User: The target is the ATP synthase epsilon chain from Chloroflexota: MPVQFEIVTQERLVYSEKVDMVVVDGLDGRLGILPNHSQLLTGLKVSELLVRRGKIEEVFAVSGGVLDVRPDRILVLADTAEHSDEIDLKRADEARKRAEKFLETQWRAAASTAESQLDMMSALRRANVRLRVGRQRRGTLGAMTFEETS

The starting nanobody, numbered sequentially like the target, is: QVQLVESGGGLVQAGGSLRLSCAASGFISGILSMGWYRQAPGKEREFVAAILTAVPVTYYADSVKGRFTISRDNAKNTVYLQMNSLKPEDTAVYYCAVQALPSRNSRKVYFYWGQGTQVTVSS

Advisor: Every structure and effect discussed here is predicted, with no binding measurements involved.

User: In the binder's CDR3, Val109 rests on target Leu118 and makes a backbone hydrogen bond with target Thr113. Does p.Val109Arg hurt binding?

Advisor: Yes, predicted binding suffers greatly, so the starting design stays. No reliable bound arrangement emerges. A long, charged arginine probably fits poorly where the compact valine meets a hydrophobic leucine.

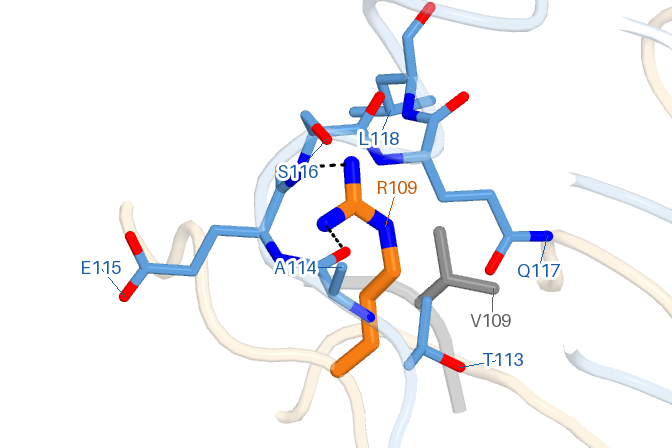
Binder p.Val109Arg near target Thr113 and Leu118, with the old side chain gray, the new one orange and target residues blue. In every panel, a dashed line is a polar contact in that particular model; the description keeps to bonds found in a majority of the models.

User: Next is p.Arg107Lys/p.Val109Thr/p.Tyr110Asn, all in CDR3. Besides that valine, it replaces an arginine salt-bridged to target Glu115 and a tyrosine grazing target Ser112. In short, what is the expected effect?

Advisor: It is expected to diminish binding and is dropped. The complex is too uncertain to show new contacts. Lysine keeps the charge but may reach the glutamate less well, though any of the mutations could be responsible.

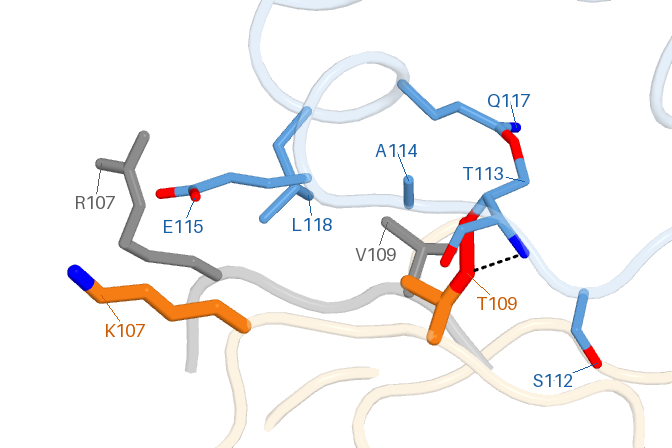
Binder p.Arg107Lys/p.Val109Thr near target Thr113, Glu115 and Leu118.

User: Binder Gly35 in CDR1 brushes target Trp107, and Val57 in CDR2 lies against target Glu100. What would p.Gly35Ser/p.Val57Tyr do to binding strength?

Advisor: Probably weaken it sharply, and the prediction cannot place this binder with confidence. Both mutations add bulk, so crowding against the target helix is plausible at either site.

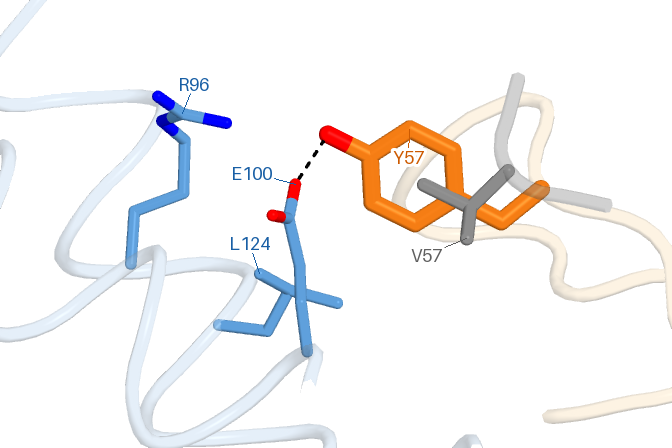
Binder p.Val57Tyr near target Arg96, Glu100 and Leu124.

User: Tyr59 in CDR2 covers target Glu100, Leu103 and Glu104, hydrogen-bonding to the Glu100 backbone. Would p.Val57Ile/p.Tyr59Arg/p.Arg107Lys, which also replaces the valine on target Glu100 and the arginine on target Glu115, hurt how the binder sticks?

Advisor: Yes, it's predicted to hurt badly, leaving no dependable structure. Arginine might seem suited to the nearby glutamates, but it may be a poor substitute for a flat ring lying along the helix. Its effect is not isolated here.

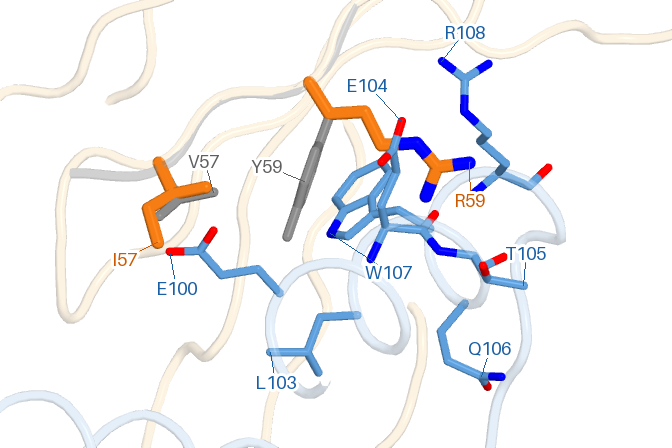
Binder p.Val57Ile/p.Tyr59Arg, laid onto the earlier design's pose, near target Glu100, Leu103 and Glu104.

User: Phe111 in CDR3 sits against target Trp107, Ala110 and Ala111, while binder Gly35 skims the same tryptophan. What affinity change is expected for p.Gly35Leu/p.Phe111Met?

Advisor: A large predicted decrease, with the new contacts unresolved. Leucine may take up room the tryptophan needs, and flexible methionine may enclose it less well than a rigid ring.

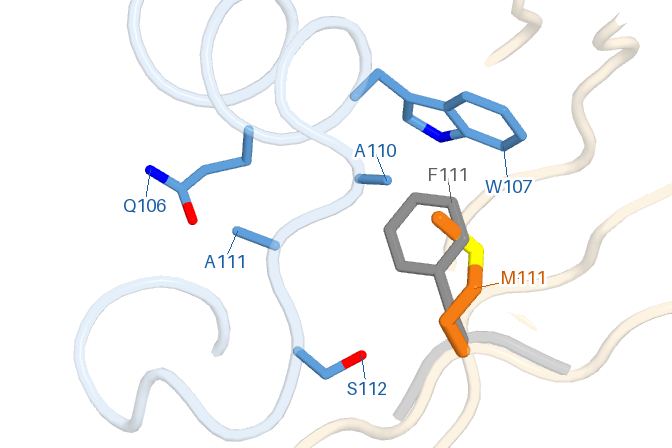
Binder p.Phe111Met, laid onto the earlier design's pose, near target Trp107, Ala110 and Ala111.

User: Leu32 in CDR1 touches target Met121, and Gln99 in CDR3 hydrogen-bonds to target Gln117 and Trp107, which binder Phe111 also flanks. Does p.Leu32Tyr/p.Gln99Leu/p.Phe111Ile hurt binding?

Advisor: Yes, modelled binding is far weaker, and no convincing complex forms. Leucine cannot make the glutamine's side-chain hydrogen bonds and isoleucine lacks the ring, so the fit around the tryptophan may suffer in several ways.

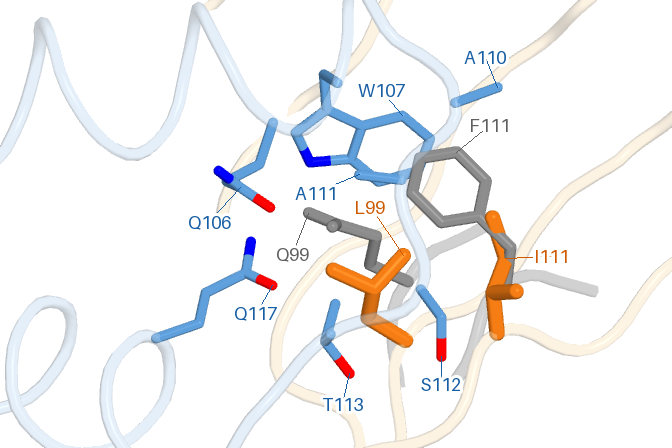
Binder p.Gln99Leu/p.Phe111Ile near target Trp107, Ala110 and Gln117.

User: Ser33 in CDR1 hydrogen-bonds to target Trp107, Ala50 in CDR2 touches that ring, and binder Tyr59 bonds to the target's Glu100 backbone. Briefly, what should p.Ser33Arg/p.Ala50Val/p.Tyr59Phe do?

Advisor: It is expected to diminish binding greatly, and the binder's placement becomes uncertain. Enlarging the small residues beside the tryptophan could squeeze it out. This variant cannot tell us whether the tyrosine's hydroxyl matters.

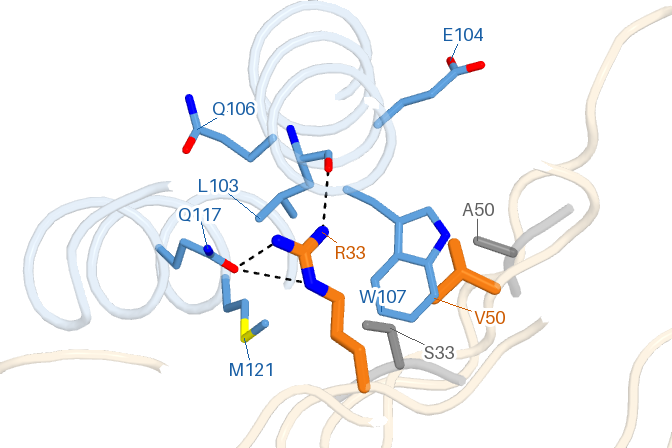
Binder p.Ser33Arg/p.Ala50Val near target Leu103, Trp107 and Met121.

User: In CDR3, Leu101 only just reaches target Leu118, and Tyr110 grazes target Ser112. What, if anything, would p.Leu101Arg/p.Tyr110Glu do to binding?

Advisor: Probably strengthen it, and this becomes the best design so far. In the model, binder Arg101 settles against target Leu118, perhaps using the hydrocarbon part of its longer side chain. Binder Glu110 still hardly meets target Ser112, so the contacts don't reveal its share of the gain.

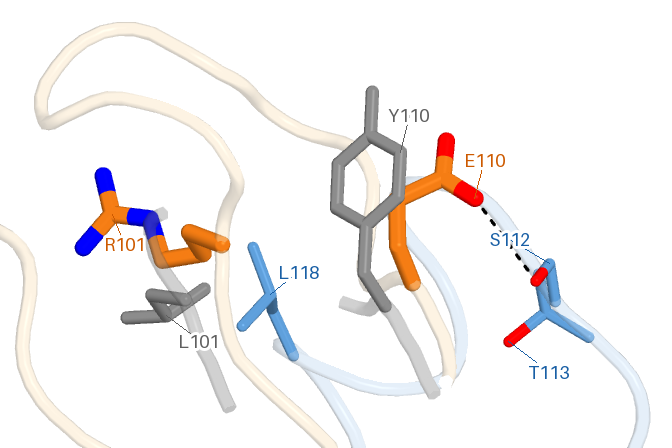
Binder p.Leu101Arg/p.Tyr110Glu near target Ser112, Thr113 and Leu118.

User: With those carried forward, binder Tyr59 still spans target Glu100, Leu103 and Glu104. Would p.Tyr59Ile hurt?

Advisor: Yes, it's predicted to hurt severely, with no trustworthy bound position. Isoleucine removes both ring and hydroxyl. Hydrophobicity alone is apparently not enough, perhaps because a short, branched side chain cannot cover this stretch of helix.

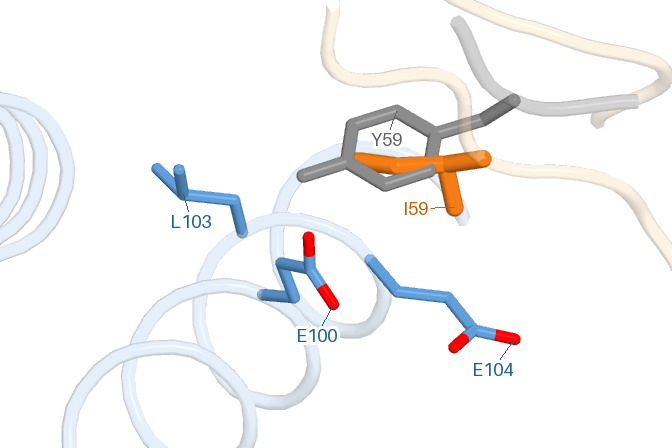
Binder p.Tyr59Ile near target Glu100, Leu103 and Glu104.

User: Val55 in CDR2 contacts target Leu124 and Arg125. Binder Val109 now meets target Gln117 as well as Leu118 and Thr113. What is the expected affinity change for p.Val55Tyr/p.Val109Thr?

Advisor: None to speak of is predicted, so neither is kept. The tyrosine additionally reaches target Asn128, while the threonine holds target Leu118 but loses Gln117 and the backbone bond to Thr113. Gains and losses may cancel, or both may be minor.

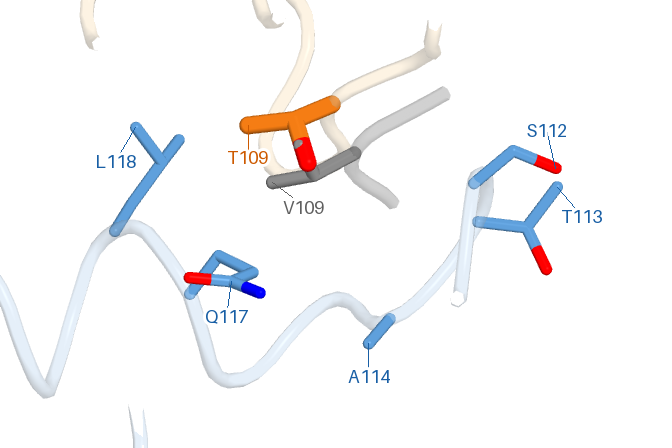
Binder p.Val109Thr near target Thr113, Gln117 and Leu118.

User: Binder Arg101 leans on target Leu118, and binder Phe111 on target Trp107 and Ala110. Does p.Arg101Tyr/p.Phe111Gly hurt binding?

Advisor: Yes, computed binding falls steeply, and the new contacts cannot be read reliably. Glycine removes the whole side chain and probably leaves the tryptophan partly exposed, although the other mutation may contribute.

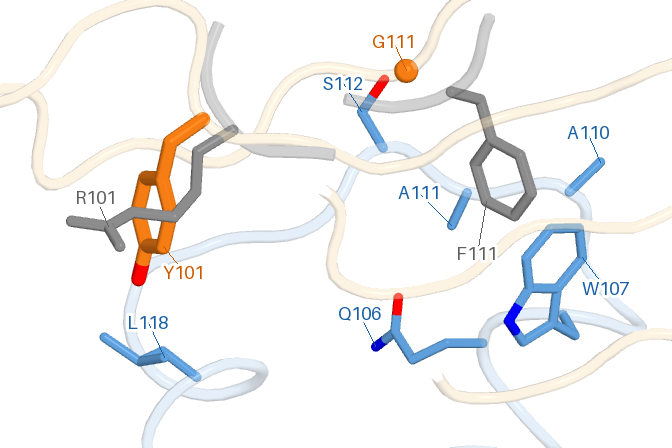
Binder p.Arg101Tyr/p.Phe111Gly near target Trp107, Ala110 and Leu118.

User: Binder Val55 still lies on target Leu124 and Arg125. What is the expected effect of p.Val55Glu?

Advisor: It is expected to enhance binding, making this the best design so far. The glutamate keeps those contacts, forms a salt bridge with target Arg125 and hydrogen-bonds to target Asn128. Binder Ala54 loses touch with that arginine, but the matching charge and polarity likely outweigh the loss.

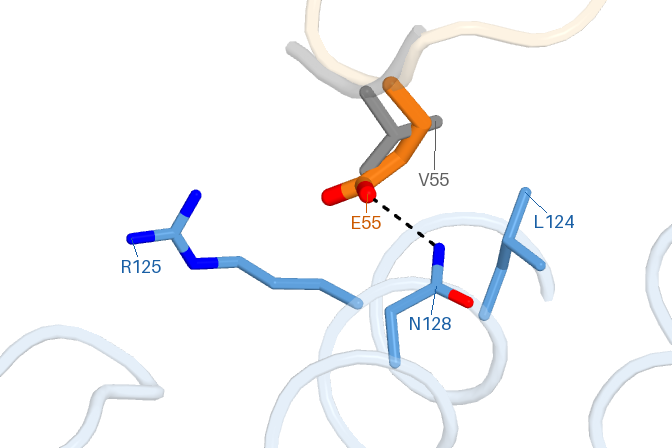
Binder p.Val55Glu near target Leu124, Arg125 and Asn128.

User: In that design, binder Val57 and Tyr59 both touch target Glu100, the tyrosine bonding to its backbone, while Lys108 in CDR3 has no lasting contact. What would p.Val57Ala/p.Tyr59Phe/p.Lys108Glu do to binding strength?

Advisor: The prediction is that it strengthens it, so all three join the best design so far. The alanine still touches target Glu100, the phenylalanine covers target Glu100, Leu103 and Glu104 without the hydrogen bond, and the new glutamate reaches target Ala114. Set beside p.Tyr59Ile, this suggests the ring matters more than the hydroxyl, though no single mutation can be credited with the gain.

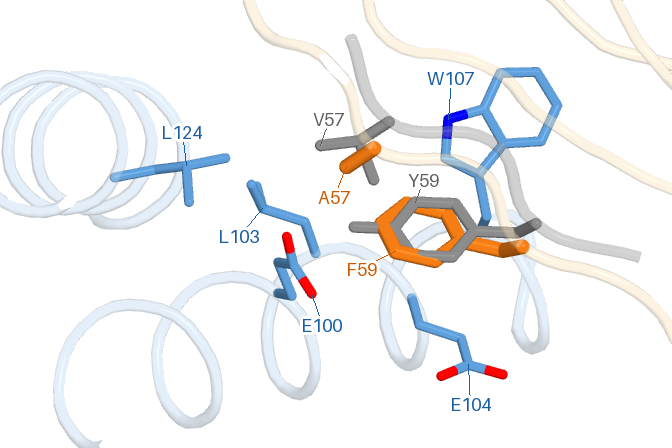
Binder p.Val57Ala/p.Tyr59Phe near target Glu100, Leu103 and Glu104.

User: Binder Gly35 brushes target Trp107, and Pro56 in CDR2 lightly meets target Glu100 and Asn128. Would p.Gly35Asn/p.Pro56Glu hurt how the binder sticks?

Advisor: Yes, it's predicted to hurt. The asparagine hardly engages the tryptophan, and the glutamate finds no stable partner. Binder Leu52 and Phe59 now touch target Trp107, but binder Ser33 loses it entirely, and framework Tyr37 loses its hydrogen bond to the target's Ala110 backbone. The tryptophan may be seated less well.

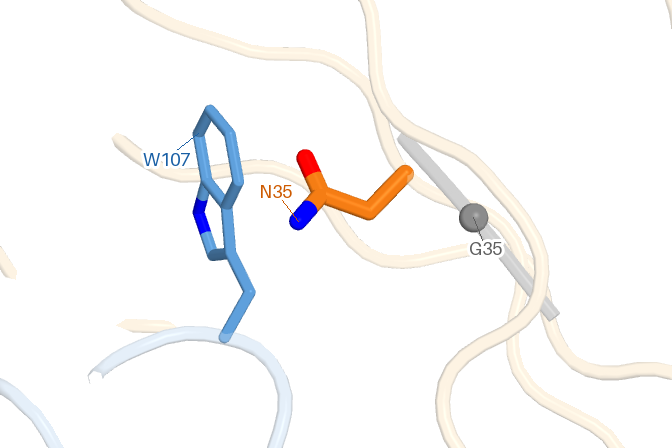
Binder p.Gly35Asn near target Trp107.

User: Binder Leu32 now only skims target Leu118 and Met121, while binder Gln99 and Phe111 still hold target Trp107. What affinity change is expected for p.Leu32Phe/p.Gln99Asn/p.Phe111Leu?

Advisor: Essentially none is predicted, so the best design so far stands. The new phenylalanine rests on target Leu118. The asparagine keeps the hydrogen bond to target Gln117 but not to Trp107, and the leucine still contacts target Trp107 and Ala110. Keeping binder position 99 polar and 111 hydrophobic may preserve enough of the fit.

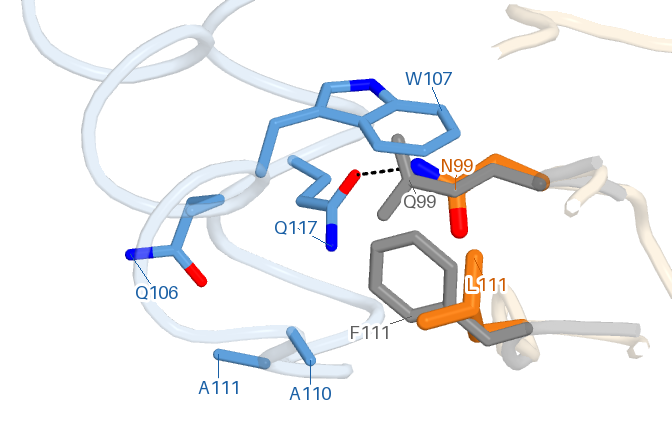
Binder p.Gln99Asn/p.Phe111Leu near target Trp107, Ala110 and Gln117.

User: Leu52 in CDR2 contacts target Met121, while binder Gly35 and Arg101 now just graze target Trp107 and Leu118, respectively. Does p.Gly35Glu/p.Leu52Tyr/p.Arg101Asn hurt binding?

Advisor: Yes, predicted binding is much weaker despite new contacts. The glutamate forms a salt bridge with target Arg108, the tyrosine bonds to the target's Leu103 backbone, and the asparagine meets target Ala114. However, the binder shifts, breaking the hydrogen bonds from its Ser33 to target Trp107 and its Tyr37 to target Ala110. Disturbing that core probably costs more than the additions return.

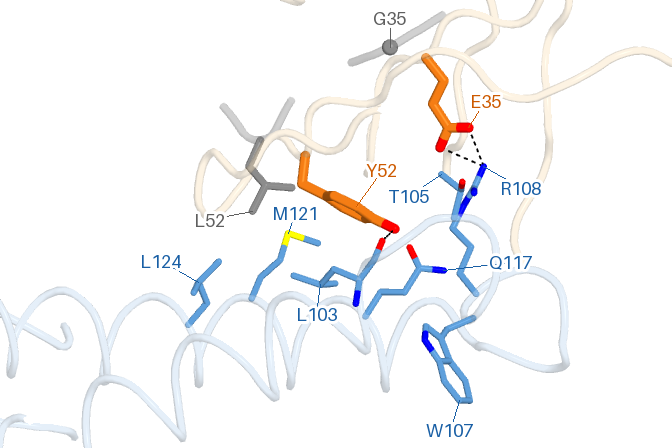
Binder p.Gly35Glu/p.Leu52Tyr near target Leu103, Trp107, Arg108 and Met121.

User: Binder Ser33 hydrogen-bonds to target Trp107, binder Phe111 lies against it, and Ser106 in CDR3 has no regular partner. Briefly, what is the expected effect of p.Ser33Asn/p.Ser106Ile/p.Phe111Tyr?

Advisor: It is expected to diminish binding greatly. The asparagine touches the tryptophan without a hydrogen bond, the tyrosine leaves it and bonds to the target's Ala111 backbone, and the isoleucine stays unengaged. A looser hold on the tryptophan is the likely cause.

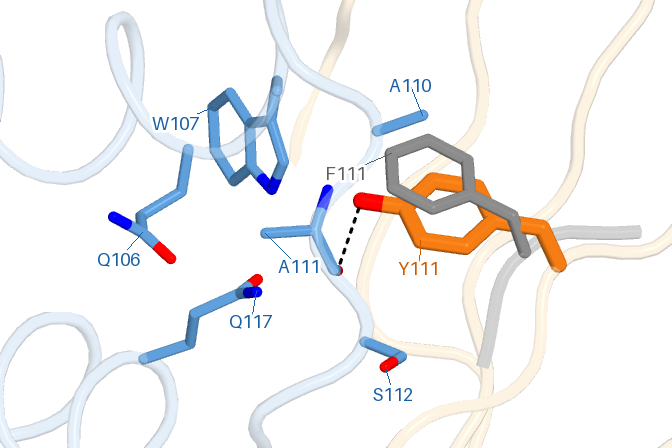
Binder p.Phe111Tyr near target Trp107, Ala110 and Ala111.

User: Which design is best overall?

Advisor: The one carrying p.Val55Glu/p.Val57Ala/p.Tyr59Phe/p.Leu101Arg/p.Lys108Glu/p.Tyr110Glu. It is predicted to bind far better than the start, with moderate confidence in the modelled interface. Its sequence is: QVQLVESGGGLVQAGGSLRLSCAASGFISGILSMGWYRQAPGKEREFVAAILTAEPATFYADSVKGRFTISRDNAKNTVYLQMNSLKPEDTAVYYCAVQARPSRNSREVEFYWGQGTQVTVSS

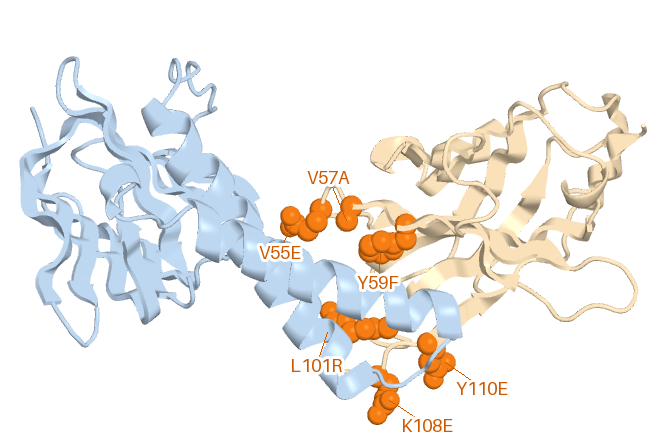
The final complex, with the target pale blue, the binder pale orange and side chains that differ from the start as orange spheres.

User: What does this target want from a binder?

Advisor: The predictions favor a snug pocket around target Trp107. On the binder, that means small residues at 33, 35 and 50, with Ser33 supplying a hydrogen bond, an amide at 99, and phenylalanine or possibly leucine at 111. Binder Tyr37, Phe47 and Ala97 complete the pocket, though no variant tests them.

Around it, they favor an aromatic ring at binder position 59, a compact side chain at 109, and glutamate at 55 facing target Arg125 and Asn128, the only gain traced to a single mutation. Binder Ala57, Arg101, Glu108 and Glu110 are supported only in combinations.

They argue against isoleucine at binder position 59, arginine at 109, and combinations that crowd or strip the tryptophan pocket, even when those add contacts elsewhere.